# Reshaping a minibinder against a PBDC1 homolog

A phenylalanine on a strand of the target, flanked by a long helix and a polar loop, marked the site on this Protein PBDC1 homolog from Basidiomycota. The starting binder was a 64-residue helical miniprotein.

Target: MSTGTFDPNKAQNLPEIEKQMAVKCVEHAQATWNLYEKVKPSTLKLSRLDDEIYEDFQATFPELAGDEAKVKKVDEEGMKSAKGKEAWRQFINKYENKIADYNFGTLIRTDAADEYTQHNTTFVTRLQFYVYEIARNRRGLNDWIYEKAQKEAKEEAAKKKAGKK

Starting binder: MSEFEERLKELKESGSSSAVKALFEAVKSSKKSGKNSFFYIKLLKIVALKFLEGESFHEIFKSL

Structure prediction before any mutation:
């Protein structure tokens, strides 16, 4: 009889890989939201390559970058169309040796003015996330998250002070 | 016959329900946590619902 030695590579089956990616996706979205609540997003750097990514975005997608409405709200259908996928593939592949998880899946809020919800999210690559969120942050489109968190903390503190009296 | 095809069939028949069940168990175990647990659970539910709709991470943008 042989006791099977577990092959550590058996964790590579389809359902396990999807679970691992889902967990990483959720952790990334949670970390992003927590960060935006604690630090005003327009002051943030999201990577060491923020300036390069932002300049590349403006040069490669001038119609998108030049239209605040298109930065604010992701055109999912266009992004995931045959033409959109090819254009984004060419863009993100420039960063293959510069950003370790550049093509890893994550969630992005579709409209920067709304929270993470079922209908206000889509899956993107980490590099697409950087492109949109760097632009959104620099244009102040995410600052409301910080401002709301500050307002809520101030209101909570005032209620605690009033209750103490 | 192939082991891969059997695993793929199992995913189609129960894969999304397996992920949803795992997320519900994570919700139960996380109820004892603070505010981050509620948001984490919300995000888990979002991902689970997208999986039920047939979205996946298997299509990587870098493949030709």
């Amino acid at each position: 009889m042989s006791t099977g030695t577990f092959d550590p590579n058996k964790a590579q089956n389809l359902p396990e890989i999807e679970k691992q990616m889902a967990v990483k996706c959720v952790e990334h979205a949670q970390a992003t939201w927590n960060l935006y609540e604690k630090v005003k997003p327009s002051t943030l750097k999201l990577s060491r390559l923020d300036d390069e990514i932002y300049e590349d975005f403006q040069a490669t997608f001038p119609e998108l970058a030049g239209d605040e409405a298109k930065v604010k709200k992701v055109d999912e259908e266009g992004m995931k169309s045959a033409k959109g996928k090819e254009a984004w593939r060419q863009f993100i592949n420039k960063y293959e040796n510069k950003i370790a998880d550049y093509n890893f899946g994550t969630l992005i809020r579709t409209d920067a003015a709304d929270e993470y919800t079922q209908h206000n999210t889509t899956f993107v690559t980490r590099l697409q996330f950087y492109v949109y969120e760097i632009a959104r942050n620099r244009r102040g489109l995410n600052d409301w998250i910080y401002e709301k968190a500050q307002k809520e903390a101030k209101e909570e503190a005032a209620k605690k002070k009033a209750g103490k009296k | 016959m192939s082991e891969f095809e059997e695993r793929l069939k199992e995913l189609k028949e129960s894969g999304s329900s397996s992920a949803v069940k795992a997320l519900f168990e994570a919700v139960k175990s996380s109820k004892k946590s603070g505010k981050n647990s509620f948001f984490y659970i919300k995000l888990l539910k979002i991902v689970a619902l997208k999986f039920l709709e047939g979205e996946s991470f298997h299509e990587i943008f870098k493949s030709l």

Every structure here was predicted, and every outcome was a computed rating of that interface, with nothing measured.

The binder's third helix initially lay across target Ala22, Val26, Gln30 and Phe123 and reached the loop from Glu115 to Gln118. Its fourth helix met target Met21 and Cys25. Each design changed the best design so far, and headings name binder residues.

## Lysine in place of Ser14, proline in place of Phe38, leucine in place of Phe57

This design scored above the start and was carried forward. Positions 14 and 38 made no steady contact. In the fourth helix, Leu57 preserved the ring's packing on target Met21, Ala22, Cys25 and Phe123 and added a hydrogen bond through the backbone to target Glu18. Binder Ser56 and His58 also bonded to Glu18, so the smaller side chain may have let this segment settle closer.

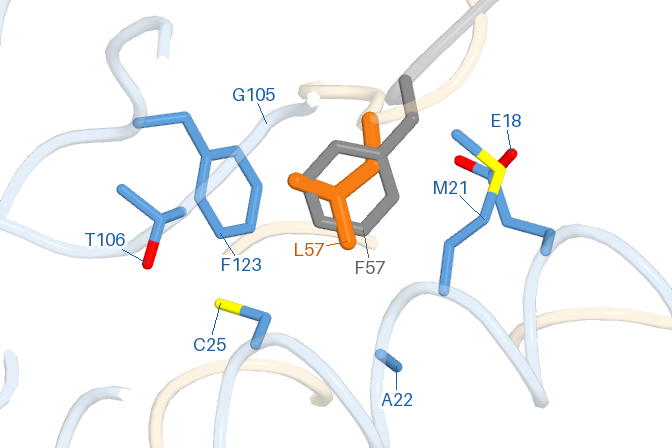
Leucine in place of Phe57 near target Glu18, Met21 and Phe123, with the old side chain gray, the new orange and target residues blue. In every panel, a dashed line is a polar contact in that particular model; only those that persist from model to model count as bonds in the text.

## Proline in place of Ala26, leucine in place of Lys42, alanine in place of Leu49, methionine in place of Glu53

The result fell far below the best design so far, with no reliable placement on the target. Lys42 had hydrogen-bonded to the backbone of target Tyr116, and Glu53 to target Gln118, bonds that hydrocarbon-rich side chains could not replace. Proline may also have disrupted the second helix.

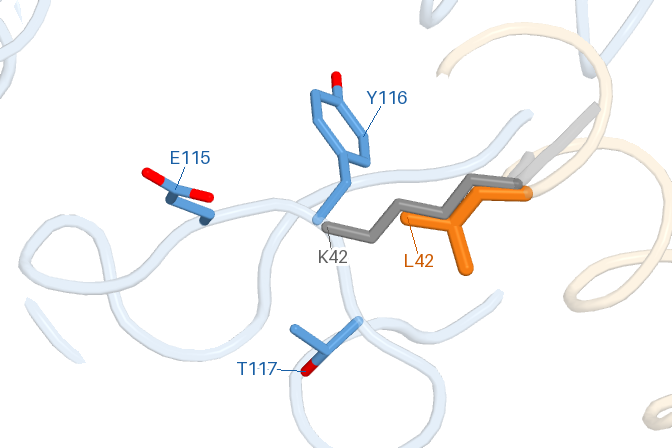
Leucine in place of Lys42 beside target Glu115, Tyr116 and Thr117.

## Valine in place of Ile46, aspartate in place of Ser56, proline in place of His58, phenylalanine in place of Leu64

These changes scored below the best design so far. Val46 kept its contacts, but positions 56 and 58 lost their bonds to target Glu18: aspartate brought a like charge, and proline had no backbone NH to donate. Terminal Phe64 also gave up leucine's packing on target Lys85, Arg89 and Thr125.

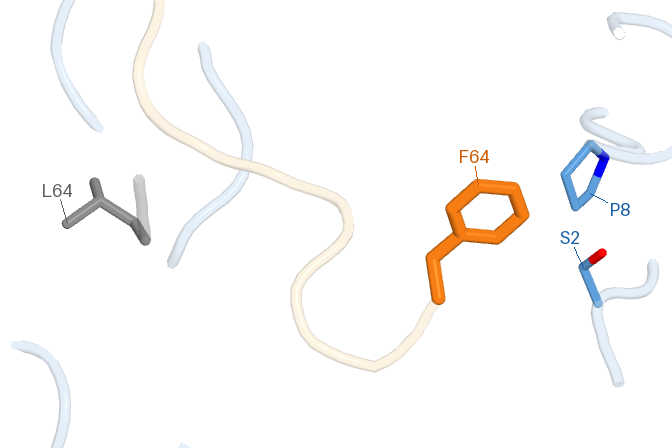
Phenylalanine in place of Leu64 with target Ser2 and Pro8, the old binder overlaid on the new pose.

## Phenylalanine in place of Leu23, glutamine in place of Lys42, phenylalanine in place of Leu49, isoleucine in place of Leu57

The design landed far below the best so far. The first three positions kept their partners, while Ile57 lost target Ala22 and the backbone bond to target Glu18. Isoleucine's branch near the backbone may have fitted poorly, although the contacts hardly explained so large a drop.

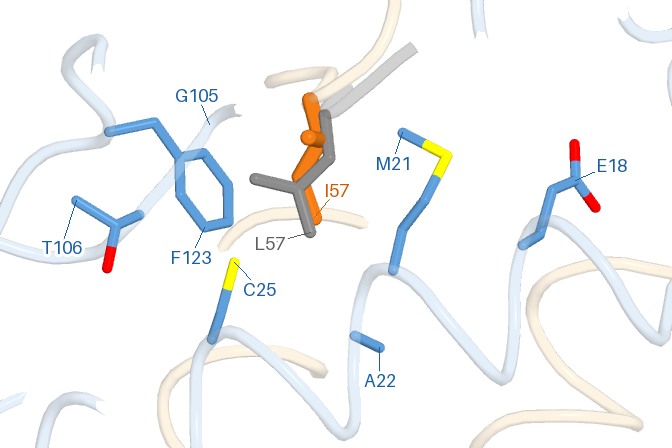
Isoleucine in place of Leu57 near target Glu18, Ala22 and Phe123.

## Threonine in place of Ala26, arginine in place of Lys50, lysine in place of Leu57, isoleucine in place of Leu64

This combination scored below the best design so far. Lys57 made no steady contact, probably because its charge did not suit the nonpolar patch leucine had covered, and the neighboring bonds to target Glu18 vanished. Arg50 held the backbone of target Thr121 but lost its side chain and target Leu107.

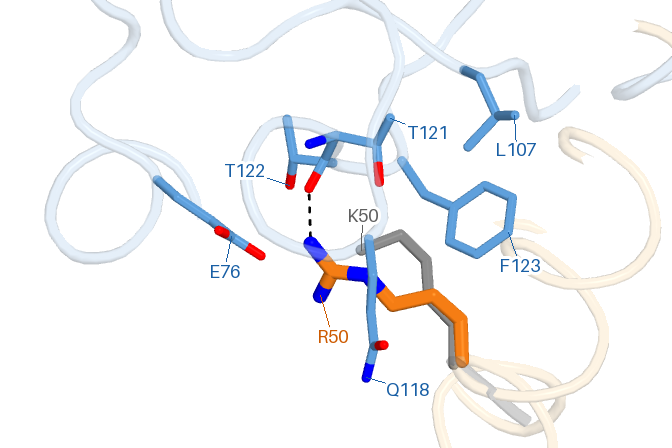
Arginine in place of Lys50 near target Leu107, Thr121 and Phe123.

## Methionine in place of Ala19, leucine in place of Ser37, asparagine in place of Ile46, leucine in place of Val47

Scoring far below the best design so far, this variant had no dependable pose. Ser37 had hydrogen-bonded to target Gln30, which leucine's side chain could not do. Val47 had nestled among target Ala22, Val26, Leu107 and Phe123, perhaps with little room to grow, and Asn46 put a polar group at a packing position.

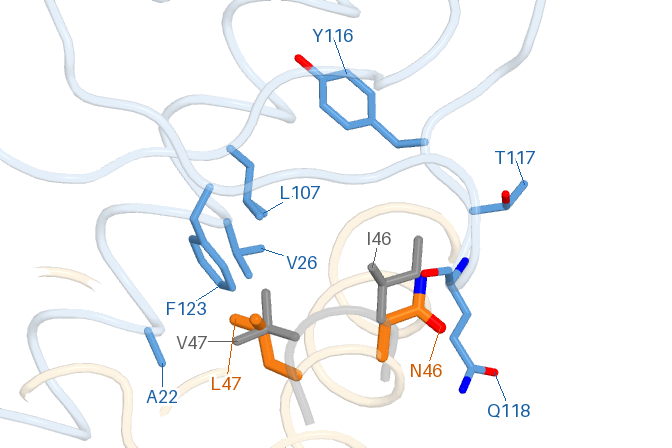
Leucine in place of Val47 and asparagine in place of Ile46 near target Ala22, Tyr116 and Phe123.

## Lysine in place of Arg7, phenylalanine in place of Leu8, lysine in place of Ser18, methionine in place of Phe51

The design scored above the best so far and replaced it. Positions 7 and 8 stayed off the target, and Lys18 rested on target Pro15 as serine had. Met51 only grazed target Glu18, relinquishing target Ala22 and Phe123, while binder Phe61 gained target Cys25. Removing a ring may have eased crowding, but the contacts offered no clear explanation.

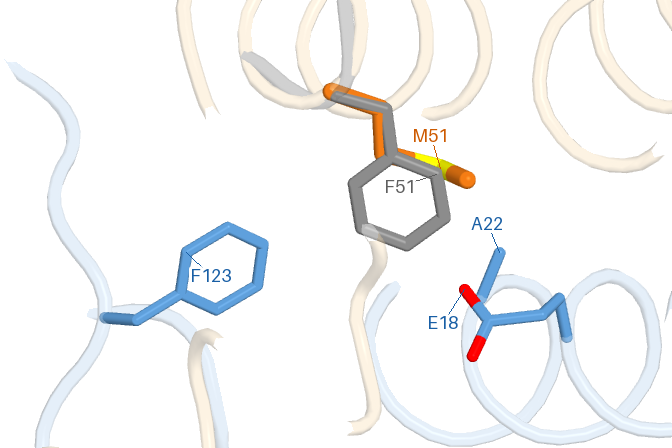
Methionine in place of Phe51 near target Glu18, Ala22 and Phe123.

## Methionine in place of Lys18, arginine in place of Lys50, arginine in place of Ser56, glutamate in place of Ile60

These changes scored far below the best design so far, and the pose shifted. Arg50 and Arg56 formed salt bridges with target Glu76 and Glu18, respectively, but Arg50 also approached the like-charged target Lys80. Glu60 abandoned target Phe123, and binder residues 57 and 58 lost their backbone bonds to Glu18. The new charge pairs apparently could not compensate.

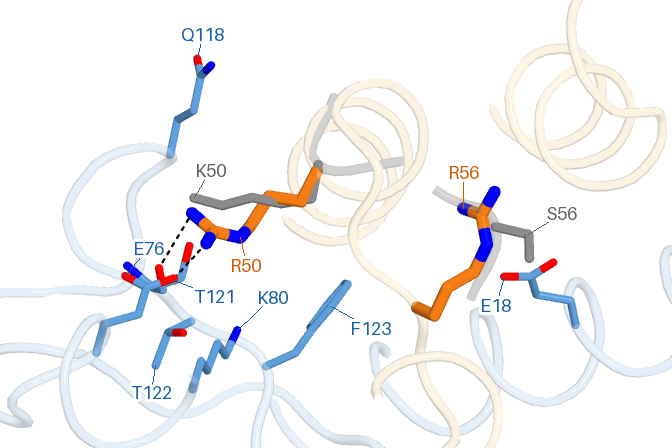
Arginine in place of Lys50 and Ser56 near target Glu18, Glu76 and Lys80.

## Valine in place of Leu23, tyrosine in place of Phe39, asparagine in place of Val47, proline in place of Lys50

The outcome was far below the best design so far, and the binder's position was uncertain. Asn47 brought an amide to the nonpolar patch around target Leu107 and Phe123. Pro50 removed the side chain that had reached the backbone of target Gln118 and Thr121, and probably strained the third helix.

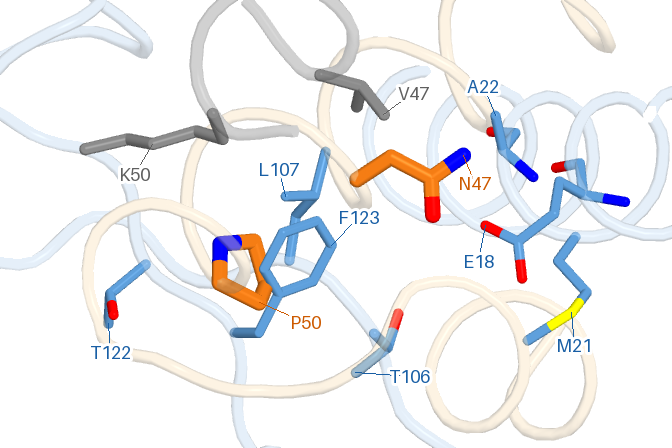
Asparagine in place of Val47 and proline in place of Lys50, overlaid on the earlier pose near target Ala22, Leu107 and Phe123.

## Tyrosine in place of Glu53, asparagine in place of His58, phenylalanine in place of Ile60

This design came in below the best so far. Phe60 spread from target Phe123 onto Val124 and Thr125, but Tyr53 lost the hydrogen bond to target Gln118 and Asn58 the one to target Glu18. Binder Phe61 also left target Cys25 and Phe123, perhaps displaced by the neighboring ring.

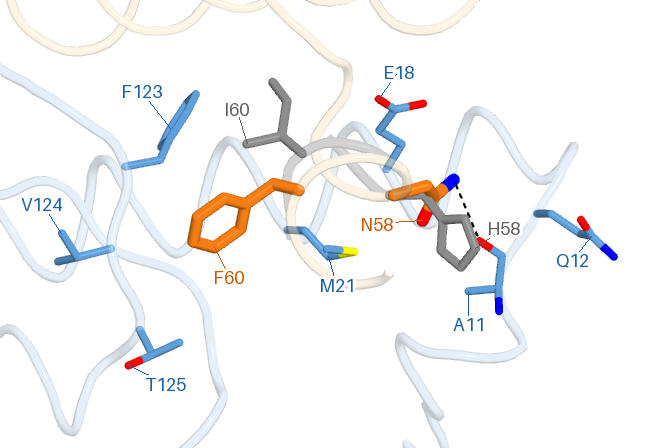
Phenylalanine in place of Ile60 and asparagine in place of His58 near target Glu18, Phe123 and Thr125.

## Tyrosine in place of Ile46, tryptophan in place of Val47, aspartate in place of Ser56, glutamine in place of Phe61

The variant scored far below the best design so far and could not be placed with confidence. Two large rings probably overfilled the third helix's contact face. Gln61 also removed an aromatic side chain that had covered target Met21, Cys25, Gly105 and Phe123.

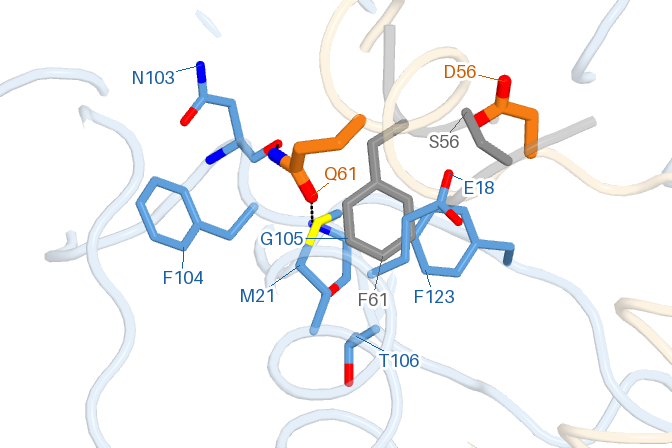
Glutamine in place of Phe61 and aspartate in place of Ser56 near target Glu18, Met21 and Phe123.

## Valine in place of Ala19, methionine in place of Tyr40, glutamate in place of Lys42, alanine in place of Leu57

This set finished far below the best design so far, without a trustworthy pose. Glu42 reversed the charge that had paired with target Glu115. Ala57 was probably too short to cover target Met21 and Phe123, and Met40 removed a ring from target Val26 and Gln30.

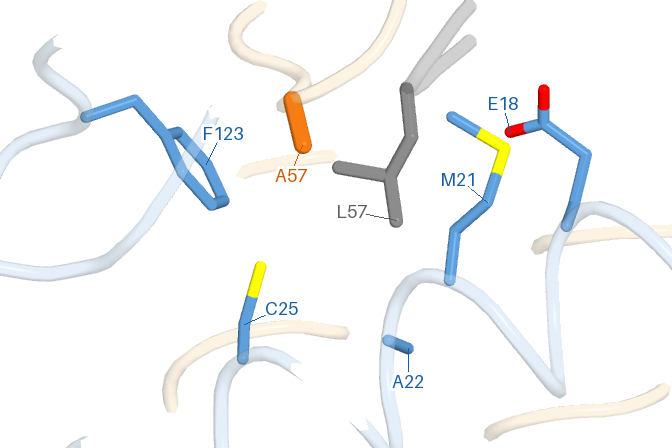
Alanine in place of Leu57, overlaid on the earlier pose near target Met21, Ala22 and Phe123.

## Aspartate in place of Ser16, glycine in place of Ala19, leucine in place of Phe39, aspartate in place of Ser63

The score dropped below that of the best design so far. Gly19 lost target Glu18 and may have loosened the second helix. Leu39 kept target Gln30 and Trp33 but no longer reached Tyr116. Asp63 exchanged a backbone bond to target Lys85 for a salt bridge.

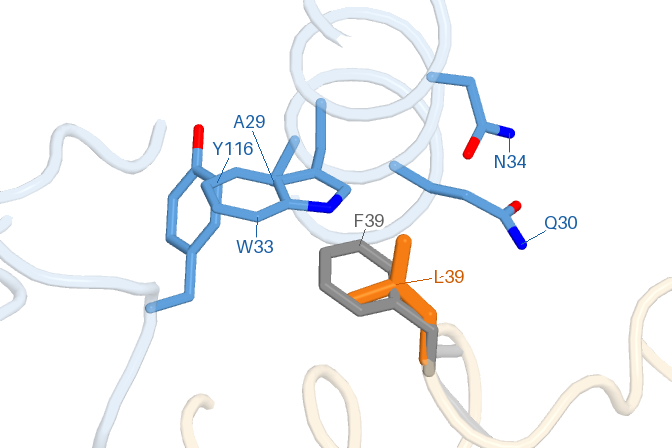
Leucine in place of Phe39 near target Gln30, Trp33 and Tyr116.

## Isoleucine in place of Val27, leucine in place of Phe39, valine in place of Ala48, phenylalanine in place of His58

This design scored above the best so far and was carried forward. Ile27 and Val48 made no steady contact. Leu39 behaved as in the previous design, so it was unlikely to explain either outcome alone. Phe58 traded histidine's backbone bond for packing on target Leu14, Ile17, Glu18 and Met21, a largely nonpolar surface that plausibly suited its ring.

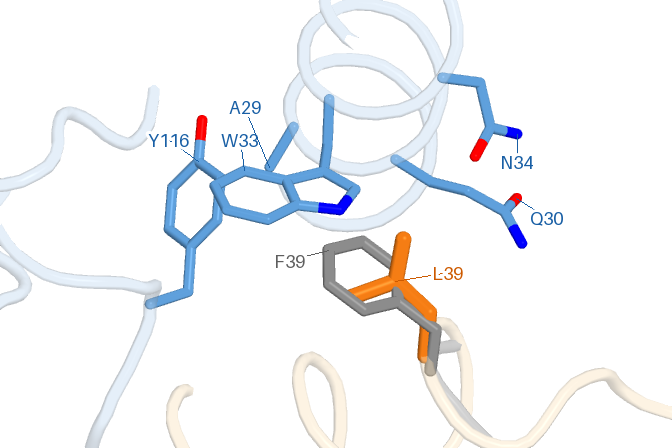
Leucine in place of Phe39 beside target Ala29, Gln30 and Trp33.

## Asparagine in place of Ser17, isoleucine in place of Ala22, tyrosine in place of Ala26, leucine in place of Ser30

Together these scored above the best design so far, and all were kept. Loop residue Asn17 gained a hydrogen bond to target Glu18. In the second helix, Ile22 packed on target Pro15 and Lys19, and Tyr26 also met Lys19, while Leu30 stayed clear. The larger side chains seemed to bridge a gap that alanines had left, using lysine's hydrocarbon stem as a packing surface.

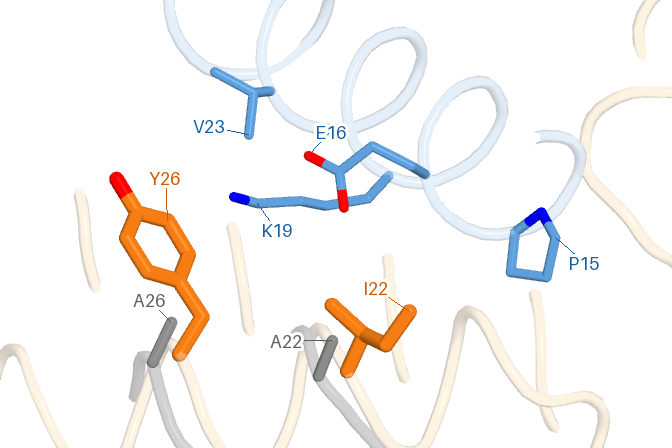
Isoleucine in place of Ala22 and tyrosine in place of Ala26 near target Pro15 and Lys19.

## Threonine in place of Glu3, valine in place of Leu23, asparagine in place of Phe58, threonine in place of Ser63

The result was below the best design so far. Asn58 regained a backbone bond to target Glu18 but surrendered the ring's broad packing. The shorter Val23 lost target Ala22, and binder Asn17 no longer bonded to Glu18. Thr63 behaved like serine.

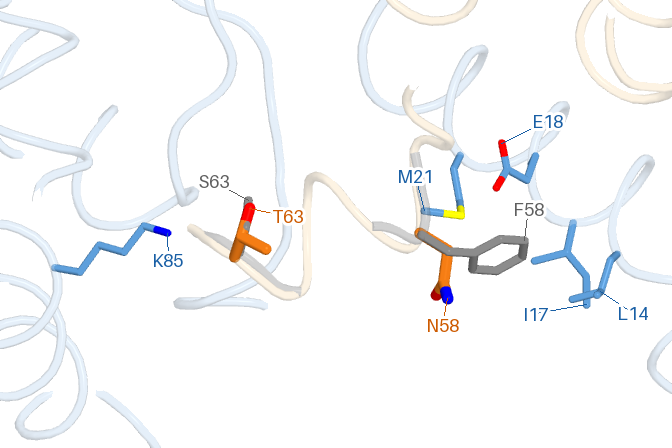
Asparagine in place of Phe58 and threonine in place of Ser63 near target Leu14, Glu18 and Lys85.

## Arginine in place of Lys7, phenylalanine in place of Leu57, histidine in place of Phe58, isoleucine in place of Phe61

This design scored below the best so far. Phe57 still packed but lacked leucine's backbone bond to target Glu18, His58 made no steady contact, and Ile61 merely brushed target Met21 and Asn103. A ring at 57 apparently could not stand in for those at 58 and 61.

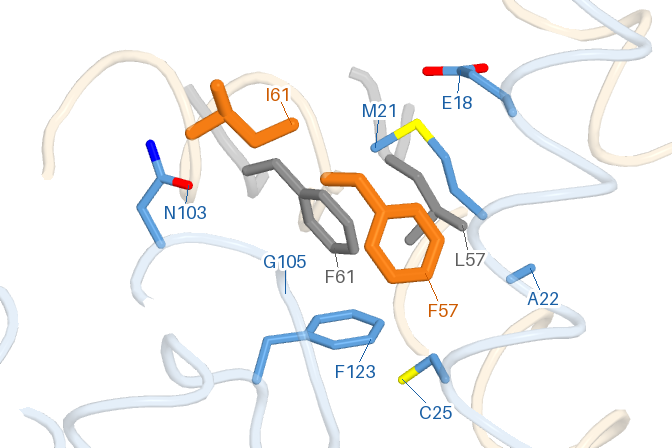
Phenylalanine in place of Leu57 and isoleucine in place of Phe61 near target Met21, Cys25 and Phe123.

## Valine in place of Met51, histidine in place of Phe58, methionine in place of Phe61, glutamine in place of Leu64

These changes put the design far below the best so far. His58 retained only target Leu14 and Met21, Met61 slipped off target Cys25 and Phe123, and Gln64 held only target Thr125. With Val51 scarcely reaching target Glu18, the loss probably reflected thinner packing at all four positions.

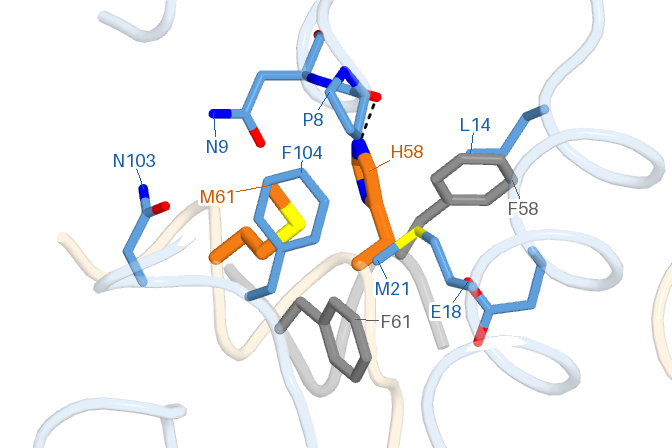
Histidine in place of Phe58 and methionine in place of Phe61 near target Leu14, Met21 and Phe104.

## What the predictions favored

The best design overall was the one that introduced Asn17, Ile22, Tyr26 and Leu30. It scored far above the start, with a confidently predicted interface.

Final binder: MSEFEEKFKELKEKGSNKAVKILFEYIKSLKKSGKNSPLYIKLLKIVVLKMLEGESLFEIFKSL

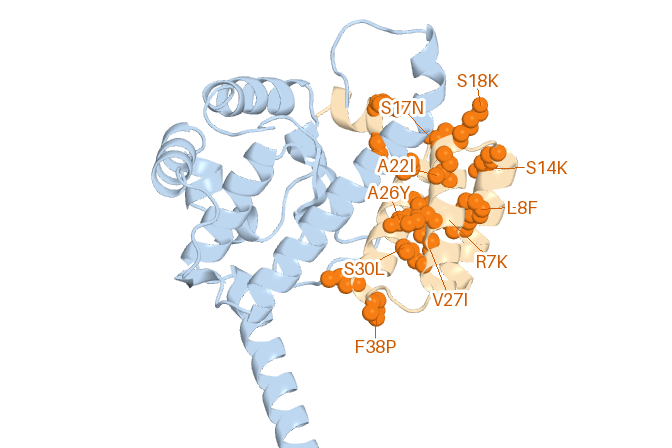
The final complex, with the target pale blue, the binder pale orange and side chains that differ from the start as orange spheres.

Because changes always came in groups, the preferences at single positions remained inferences. The predictions favored nonpolar cover around target Met21 and Phe123: a compact valine at binder position 47, leucine at 57, phenylalanines at 58 and 61, and aliphatic residues at 60 and 64. Along the third helix, Leu39, Tyr40, Leu43 and Ile46 extended the packing toward target Val26, Trp33 and Tyr116, and larger side chains at 22 and 26 reached target Lys19.

The favored polar contacts were binder Lys42 with target Glu115, binder Lys50 with the backbone of target Gln118 and Thr121, and hydrogen bonds from binder residues 17 and 57 to target Glu18. The predictions argued against charges at 57 or 60, bulkier or polar residues at 47, acid at 42 or 56, prolines in the middle of contacting helices, and new salt bridges gained at the expense of packing.